Designing a minibinder against a hemerythrin-like protein

The target was a hemerythrin-like domain-containing protein from Actinomycetes.

Target sequence: MPHRDGMTTSANASSNAPLNAPSHSTANAVRRRAGDPVPDLVTFLVFHSGLRRDFGRLADALDRCAPGDTRRRALIDEHTALLLRALHHHHAGEDDDIWPLLRTLVPEAGPTLDHLEADHQEMDAVIGRLAATGADAAERARDLRSLQTLLRAHLDLEEAEIVPLIREHISAAQWDEIGRKVNKGQGRDLPMVAAWVVDVASPEDREHIFATAPAIMRVLYRLSWRRAYERRMARVFG

Starting binder: MTLEEIKDKHAEFKYIPFGDDIDSQIEDAEKLLKAAEELYKVADEKERKELKKDMEIVRKFLEKLKKKKEEEK

Predicted starting complex, target first:
Amino acid sequence: MPHRDGMTTSANASSNAPLNAPSHSTANAVRRRAGDPVPDLVTFLVFHSGLRRDFGRLADALDRCAPGDTRRRALIDEHTALLLRALHHHHAGEDDDIWPLLRTLVPEAGPTLDHLEADHQEMDAVIGRLAATGADAAERARDLRSLQTLLRAHLDLEEAEIVPLIREHISAAQWDEIGRKVNKGQGRDLPMVAAWVVDVASPEDREHIFATAPAIMRVLYRLSWRRAYERRMARVFG
Amino acid sequence: MTLEEIKDKHAEFKYIPFGDDIDSQIEDAEKLLKAAEELYKVADEKERKELKKDMEIVRKFLEKLKKKKEEEK
């Protein structure tokens, strides 16, 4: 799912086509044609970089957390829960909104998409164990490292096999629409997930995200979300 | 009060969440505008220039939301 600092650029897609029997204009609005703008995958791929980066970092933070430092432990667990919800939401958007479009546009991708969906189920089982009460820090750290290993292999496959199909076949307008739906679905997590994406981004990708994000989101980040996020991360990882 | 102390005060609103409905969005945009106005009072000239741009963005966004709300009546 594209993730554009919690807000998307407005897409001005025409919706005047009839919704009765299948229509060429509805199908063409979803499918990218040669020469059309490529969908903007920057936030989507930055999100992947963050997933690759941070579950192992959280496991390391747990290893370093003194047993009596209950405040720091609570902050680590809170950030872990945030990223686990963000991961689940990311996968759900792929399974619910992106993969079905690709199955229609590129039927031969079906077996690869089936594999990726099975990976999502395996990851959700790990997420479930991490959400369960009673796990000690060492057990949680092991589960976070397992998740990191699963994610690396999963994201390598997705980026090698599926991302090129998104670029080739999904219109920029449809991609932006999916991004707006994903951002809306973040709910109360949006501020910290957006700040996390900015934190993960390279300087070049950060510049792109700011240039393409709605102006109100840049102001929210600058005046509120960045400082709150940075203070929390200093306590989690510092 | 130092600038950093005022910024820390605004970090107490570390989530100015953008609500799911238009009334919540208007309320949050008004809070954001007020935060920017408070910072403006104590900022240096460079920061005031940036905050002026920020406040204009928030005012335009708030105007759009209020107009949309009136049209939905």
């Amino acid at each position: 799912m594209p993730h554009r600092d919690g807000m998307t650029t407005s897409a001005n897609a025409s919706s005047n086509a009839p919704l009765n029997a299948p229509s060429h204009s509805t199908a063409n609005a979803v499918r990218r044609r040669a020469g059309d703008p490529v969908p903007d995958l920057v936030t989507f791929l930055v999100f992947h970089s963050g997933l690759r980066r941070d579950f192992g970092r959280l496991a390391d933070a747990l290893d370093r957390c003194a047993p009596g430092d209950t405040r720091r432990r609570a902050l680590i667990d809170e950030h872990t829960a945030l990223l686990l919800r963000a991961l689940h939401h990311h996968h759900a958007g792929e399974d619910d909104d992106i993969w079905p479009l690709l199955r229609t546009l590129v039927p031969e991708a079906g077996p690869t998409l089936d594999h990726l969906e099975a990976d999502h189920q395996e990851m959700d089982a790990v997420i479930g164990r991490l959400a369960a009460t009673g796990a000690d820090a060492a057990e949680r750290a092991r589960d976070l490292r397992s998740l990191q290993t699963l994610l690396r292999a999963h994201l390598d496959l997705e980026e090698a096999e599926i991302v090129p199909l998104i670029r080739e076949h999904i219109s920029a307008a449809q991609w932006d629409e999916i991004g707006r739906k994903v951002n809306k679905g973040q709910g109360r997590d949006l501020p910290m997930v957006a700040a996390w994406v900015v934190d993960v981004a390279s300087p070049e990708d950060r510049e792109h995200i700011f240039a393409t994000a709605p102006a109100i989101m840049r102001v929210l980040y600058r005046l509120s979300w960045r400082r709150a996020y940075e203070r929390r991360m200093a306590r989690v990882f510092g | 009060m130092t600038l950093e102390e005022i910024k820390d005060k605004h970090a107490e609103f570390k989530y100015i969440p953008f609500g799911d409905d238009i009334d919540s969005q208007i309320e949050d945009a008004e809070k954001l505008l007020k935060a920017a106005e408070e910072l403006y009072k104590v900022a240096d000239e460079k920061e005031r220039k940036e905050l002026k741009k920020d406040m204009e963005i928030v005012r335009k966004f708030l105007e759009k939301l209020k107009k949309k709300k009136e049209e939905e009546k």

The site was mostly helical, with a nonpolar patch (A215, I216, V219, L220, L223) beside three arginines (R222, R227, R231). The binder had three helices and 73 residues, so all higher residue numbers belong to the target. Every structure and outcome here was computed, and no affinity was measured. Each mutant was built from, and compared with, the best design so far, called the reference.

1. The first mutant changed F to W at position 18 and I to Y at position 57. F18, in a loop, had rested on I216 and L220, and I57, in helix 3, on A215 and V219. The pair made predicted binding much weaker. No reliable pose emerged, perhaps because the larger rings crowded the patch.

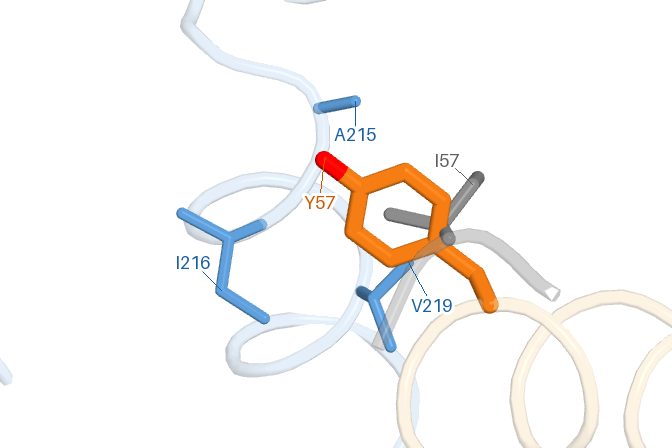
I to Y at position 57 is shown near A215, I216 and V219, with the old side chain gray, the new one orange and the target's residues blue. In every panel, a dashed line is a polar contact in that particular model; a bond that most other predictions lack is treated as absent in the text.

2. Next came L to F at position 39 and F to L at position 61. L39, in helix 2, had grazed L223, while F61, in helix 3, lay against I216. These replacements were expected to weaken binding greatly. The binder could not be placed with confidence. Both positions stayed nonpolar, suggesting that shape mattered.

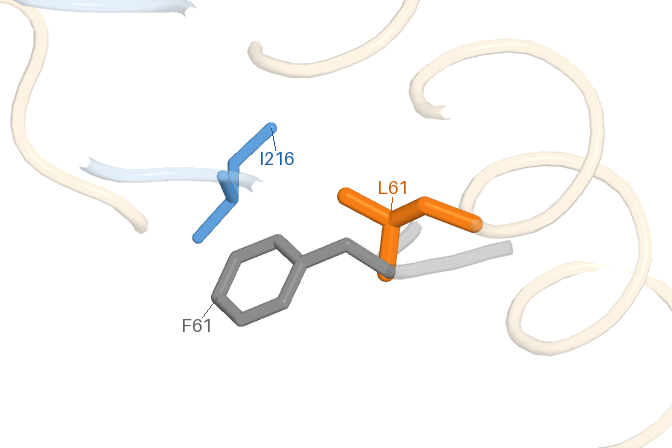
F to L at position 61 is shown beside target I216.

3. This mutant combined A to S at position 11, a loop position without steady contact, and I to G at position 57, over A215 and V219. By prediction, it probably impaired binding. The binder shifted, with S11 only brushing S224 and G57 only brushing A215. Glycine may have cost both packing and helix stability.

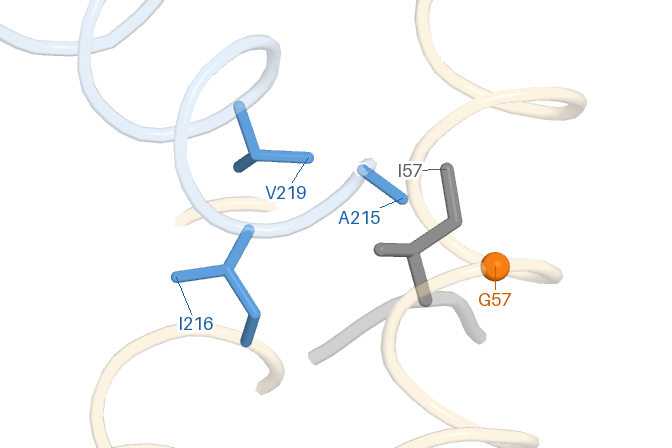
I to G at position 57 is shown with target A215, I216 and V219.

4. A to G at position 36 and L to I at position 39 altered helix 2 residues that had lightly touched L223. They made predicted binding about the same, and the reference was retained. Neither new residue held a contact, but in a shifted pose H10 and E12 formed backbone hydrogen bonds with S224, possibly compensating.

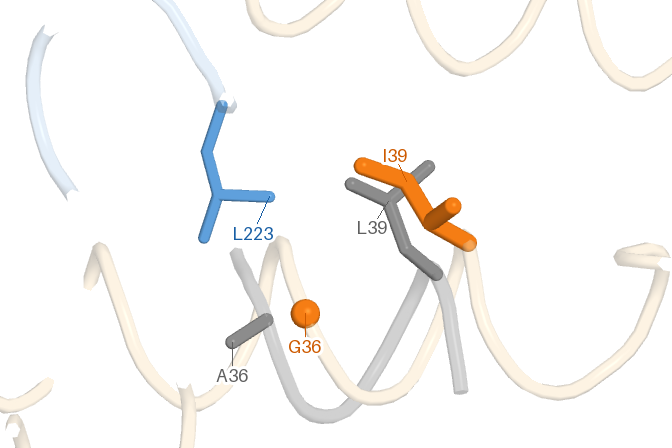
A to G at position 36 and L to I at position 39 are shown near target L223.

5. I to V at position 16 accompanied D to R at position 54. Loop residue I16 had contacted L220 and S224, and D54, in helix 3, had touched V219 and formed a salt bridge with R222. The pair was expected to weaken binding sharply. No dependable pose remained, and repulsion between R54 and R222 was one plausible cause.

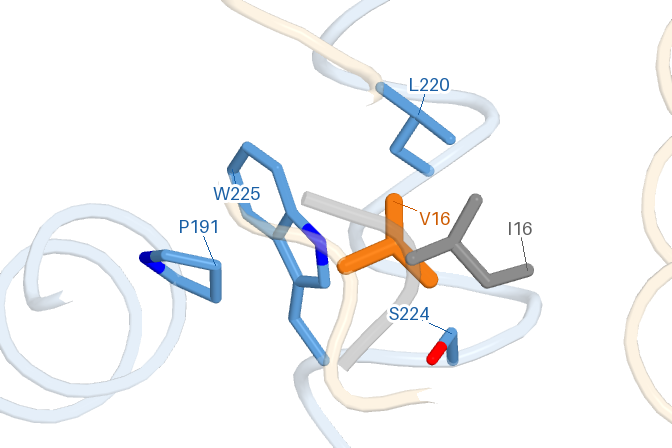
I to V at position 16 is shown with target P191, L220, S224 and W225.

6. The replacements were K to D at position 7 and L to Y at position 32. K7, in helix 1, had leaned on R227, and L32, in helix 2, on V219, L220 and L223. As modelled, they probably impaired binding severely. The pose was uncertain, though tyrosine's bulk and hydroxyl may have suited the nonpolar patch poorly.

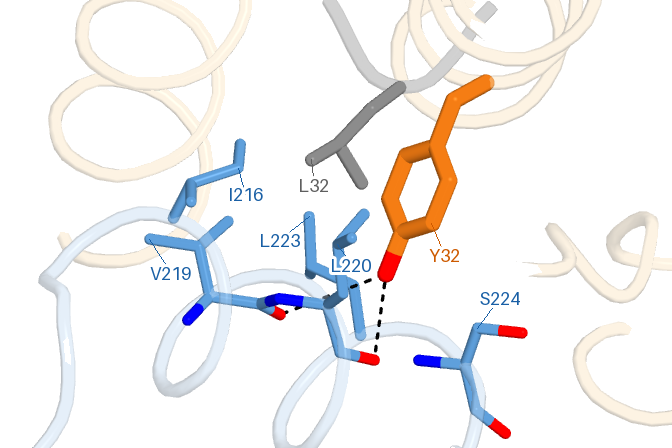
L to Y at position 32 is shown among target V219, L220 and L223.

7. A to L at position 11 and A to F at position 36 enlarged two alanines, of which only A36 had touched the target, faintly at L223. This made computed binding far weaker. L11 met S224, F36 met V219 and L223, and the binder moved. The added bulk may have forced a poorer overall fit despite the new contacts.

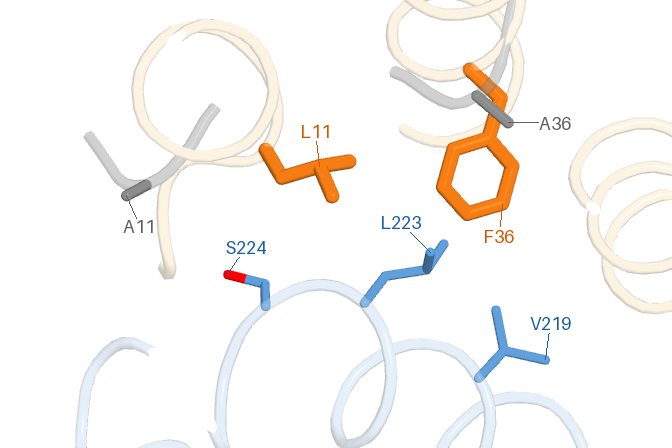
A to L at position 11 and A to F at position 36 are shown near target V219, L223 and S224, with the old binder laid onto the new pose.

8. Helix 3 received L to I at position 51 and F to M at position 61. L51 had skimmed L223, and F61 had covered I216. The mutant was expected to weaken binding. The pose shifted, and I51 had no steady contact, while M61 still reached I216. Flexible methionine was perhaps a poor substitute for the ring.

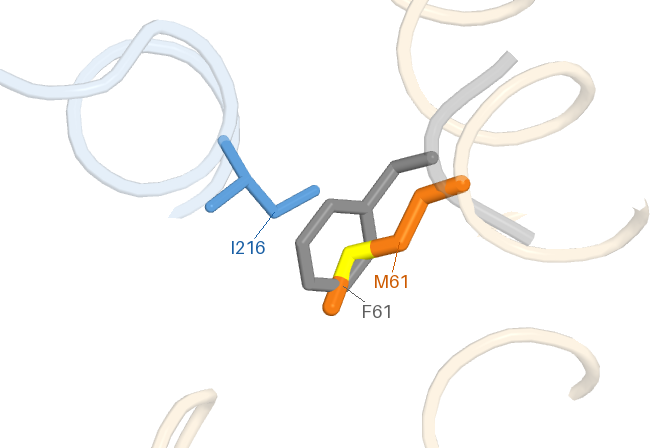
F to M at position 61 is shown beside target I216.

9. E to V at position 4, in helix 1, and D to S at position 54 replaced the salt-bridge partners of R227 and R222, respectively. In the prediction, this probably impaired binding greatly. No convincing pose was found, plausibly because neither new side chain could offset an arginine's charge.

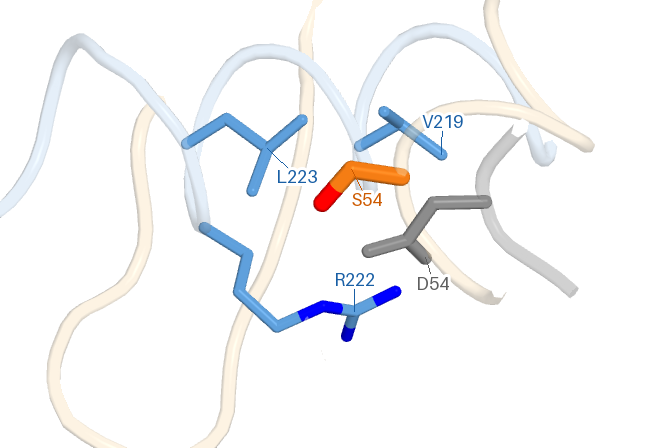
D to S at position 54 is shown near target V219, R222 and L223, with the mutant laid onto the earlier pose.

10. G to D at position 19, a loop position without steady contact, came with I to V at position 57, over A215 and V219. The pair made predicted binding stronger, and this mutant became the reference. V57 kept both partners, and D19 found none. In the shifted pose, H10 and E12 made backbone hydrogen bonds with S224, and A11 reached A228, while Y15 left P191 and M192. Reseating may have helped, but mutant 4 had moved similarly without benefit, so the contacts did not fully explain the gain.

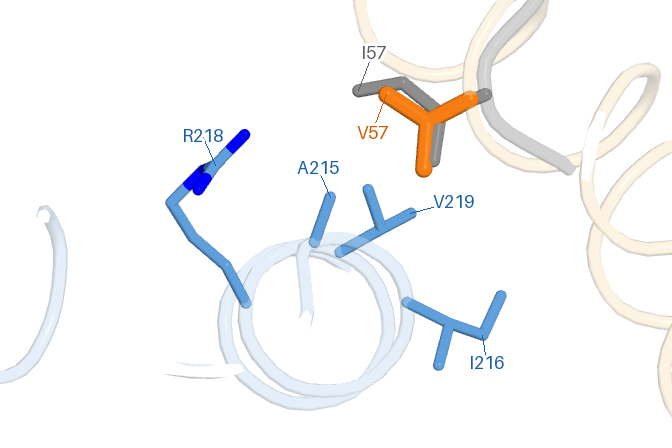
I to V at position 57 is shown with target A215, I216, R218 and V219.

11. The new reference received D to Y at position 8 and E to A at position 12. D8, in helix 1, had formed salt bridges with R227 and R231, and loop residue E12 had bonded to S224. The pair was expected to weaken binding. Y8 merely rested on R231, A12 had no steady partner, and F13 lost its packing against P191, M192 and Y229. Lost charge pairing and a loosened loop could both have contributed.

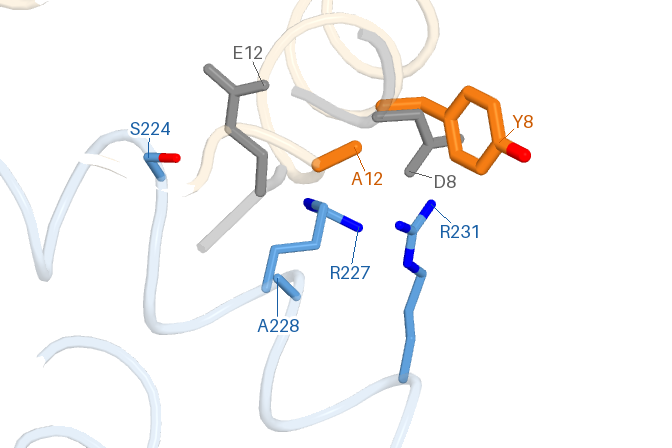
D to Y at position 8 and E to A at position 12 are shown with target S224, R227, A228 and R231.

12. F to N at position 13 accompanied E to N at position 47. Loop residue F13 had nestled among P191, M192, A228 and Y229, whereas E47, in helix 3, had no steady contact. As computed, these probably impaired binding. N13 made a backbone hydrogen bond with S224, E12 lost its own, and N47 stayed free. Losing the ring's packing seemed the likelier cause.

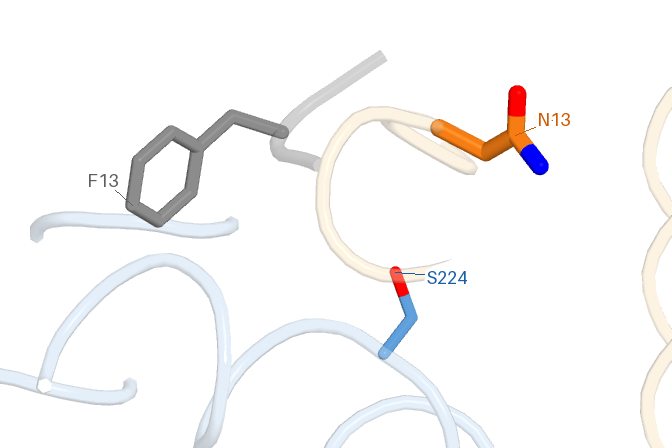
F to N at position 13 is shown beside target S224, with the old binder laid onto the new pose.

13. K to W at position 7 and A to W at position 11 replaced residues lying against R227, with A11 also touching A228. They made modelled binding much weaker. Both rings contacted R227, and W11 reached R231, but the bonds from H10 and E12 to S224 disappeared. The rings may have propped that segment away from the target.

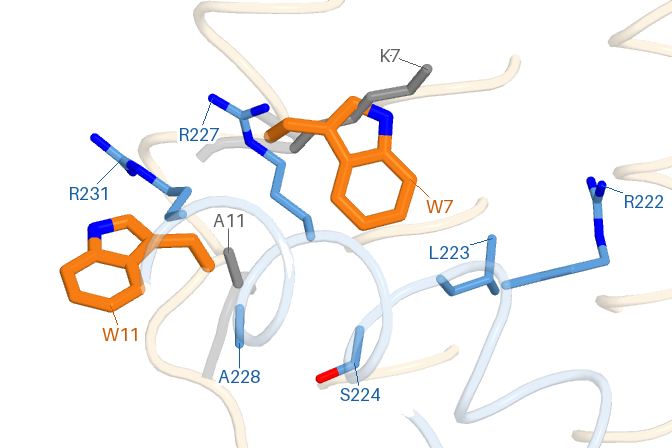
K to W at position 7 and A to W at position 11 are shown with target S224, R227, A228 and R231.

14. Next were A to Y at position 11, against R227 and A228, and D to E at position 54, against V219 and R222. They were expected to weaken binding greatly. No trustworthy pose emerged. Since charge was conserved, tyrosine's bulk or glutamate's extra length may have been responsible.

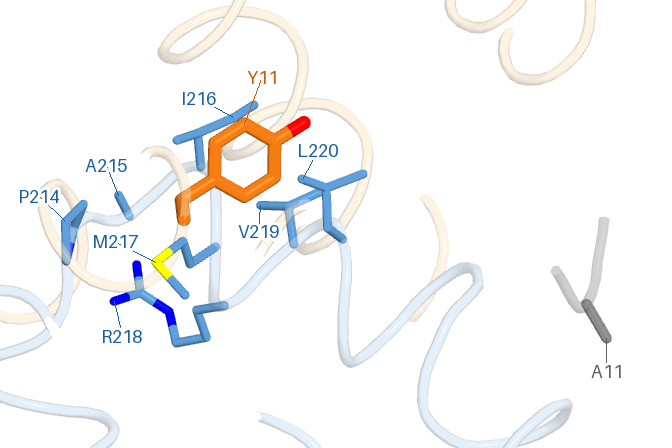
A to Y at position 11 is shown with target P214 through L220, the mutant being laid onto the earlier pose.

15. I to N at position 16 came with L to M at position 39. In the reference, I16 had lain against R188 and P191, and L39 had grazed L223. By prediction, the pair probably improved binding, and the mutant became the reference. N16 hydrogen-bonded to the backbone of N183 and G187 and touched G187 and L190, while M39 settled against L223. Binder D20 gained contact with K184, and F13 traded P191 and M192 for L220. An amide suited to exposed backbone and methionine's flexible reach could each have helped.

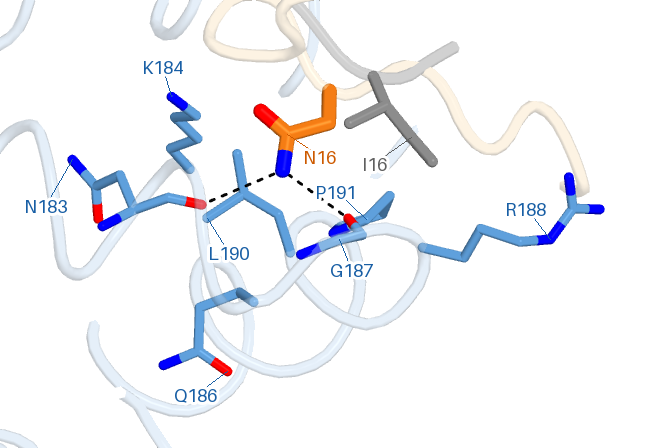
I to N at position 16 is shown with target N183, G187, R188, L190 and P191.

16. This mutant carried L to M at position 51 and D to L at position 54. L51 had by now settled on L223, and D54 still met V219 and R222. The pair made predicted binding weaker. M51 only brushed L223, while L54 lay against V219 and L223 without a salt bridge. Binder E50 paired with R222 instead, apparently too little to compensate.

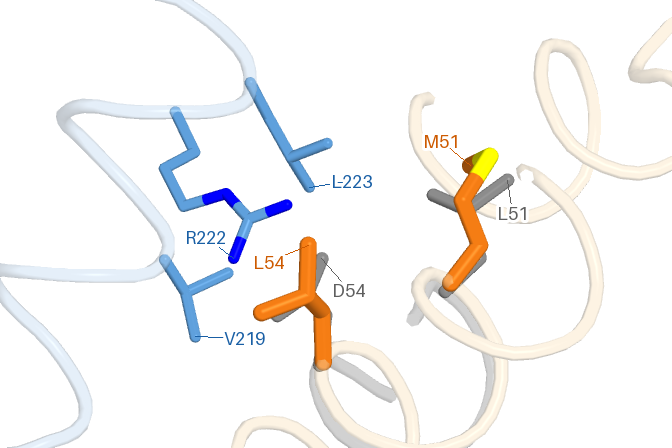
L to M at position 51 and D to L at position 54 are shown with target V219, R222 and L223.

The best design was mutant 15: MTLEEIKDKHAEFKYNPFDDDIDSQIEDAEKLLKAAEEMYKVADEKERKELKKDMEVVRKFLEKLKKKKEEEK

It carried I to N at position 16, G to D at position 19, L to M at position 39 and I to V at position 57. Its interface was confidently modelled, and its predicted binding was far stronger than the starting binder's.

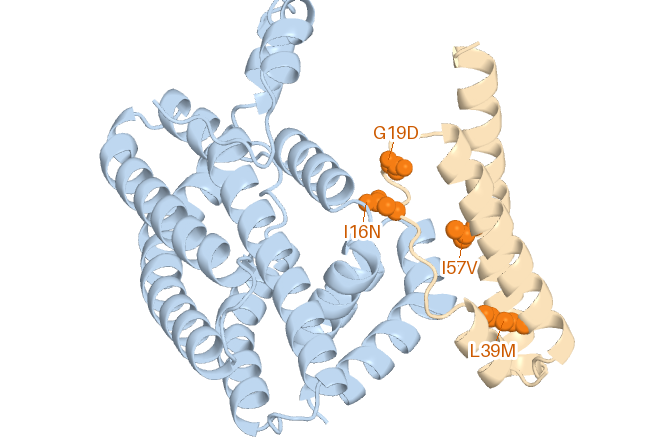
The final complex is shown with the target pale blue, the binder pale orange and the side chains changed from the start as orange spheres.

Because replacements came in pairs, preferences at single positions remained inferences. The predictions favored nonpolar side chains over the patch from A215 to L223, supplied by L32, M39, L51, V57 and F61 in the helices and F13, Y15 and P17 in the loop. They favored acids facing the arginines, with E4 at R227, D8 at R227 and R231, and D54 at R222. Along the stretch from R180 to L190, they favored an amide at position 16, phenylalanine at 18 and an acid at 20, opposite K184. A small alanine suited position 11, beside the backbone bond from H10 to S224. They disfavored mutants that removed the acids facing the arginines, replaced F13 or F61, put glycine at 57, or introduced larger rings at 7, 11, 18, 32, 36, 39 or 57.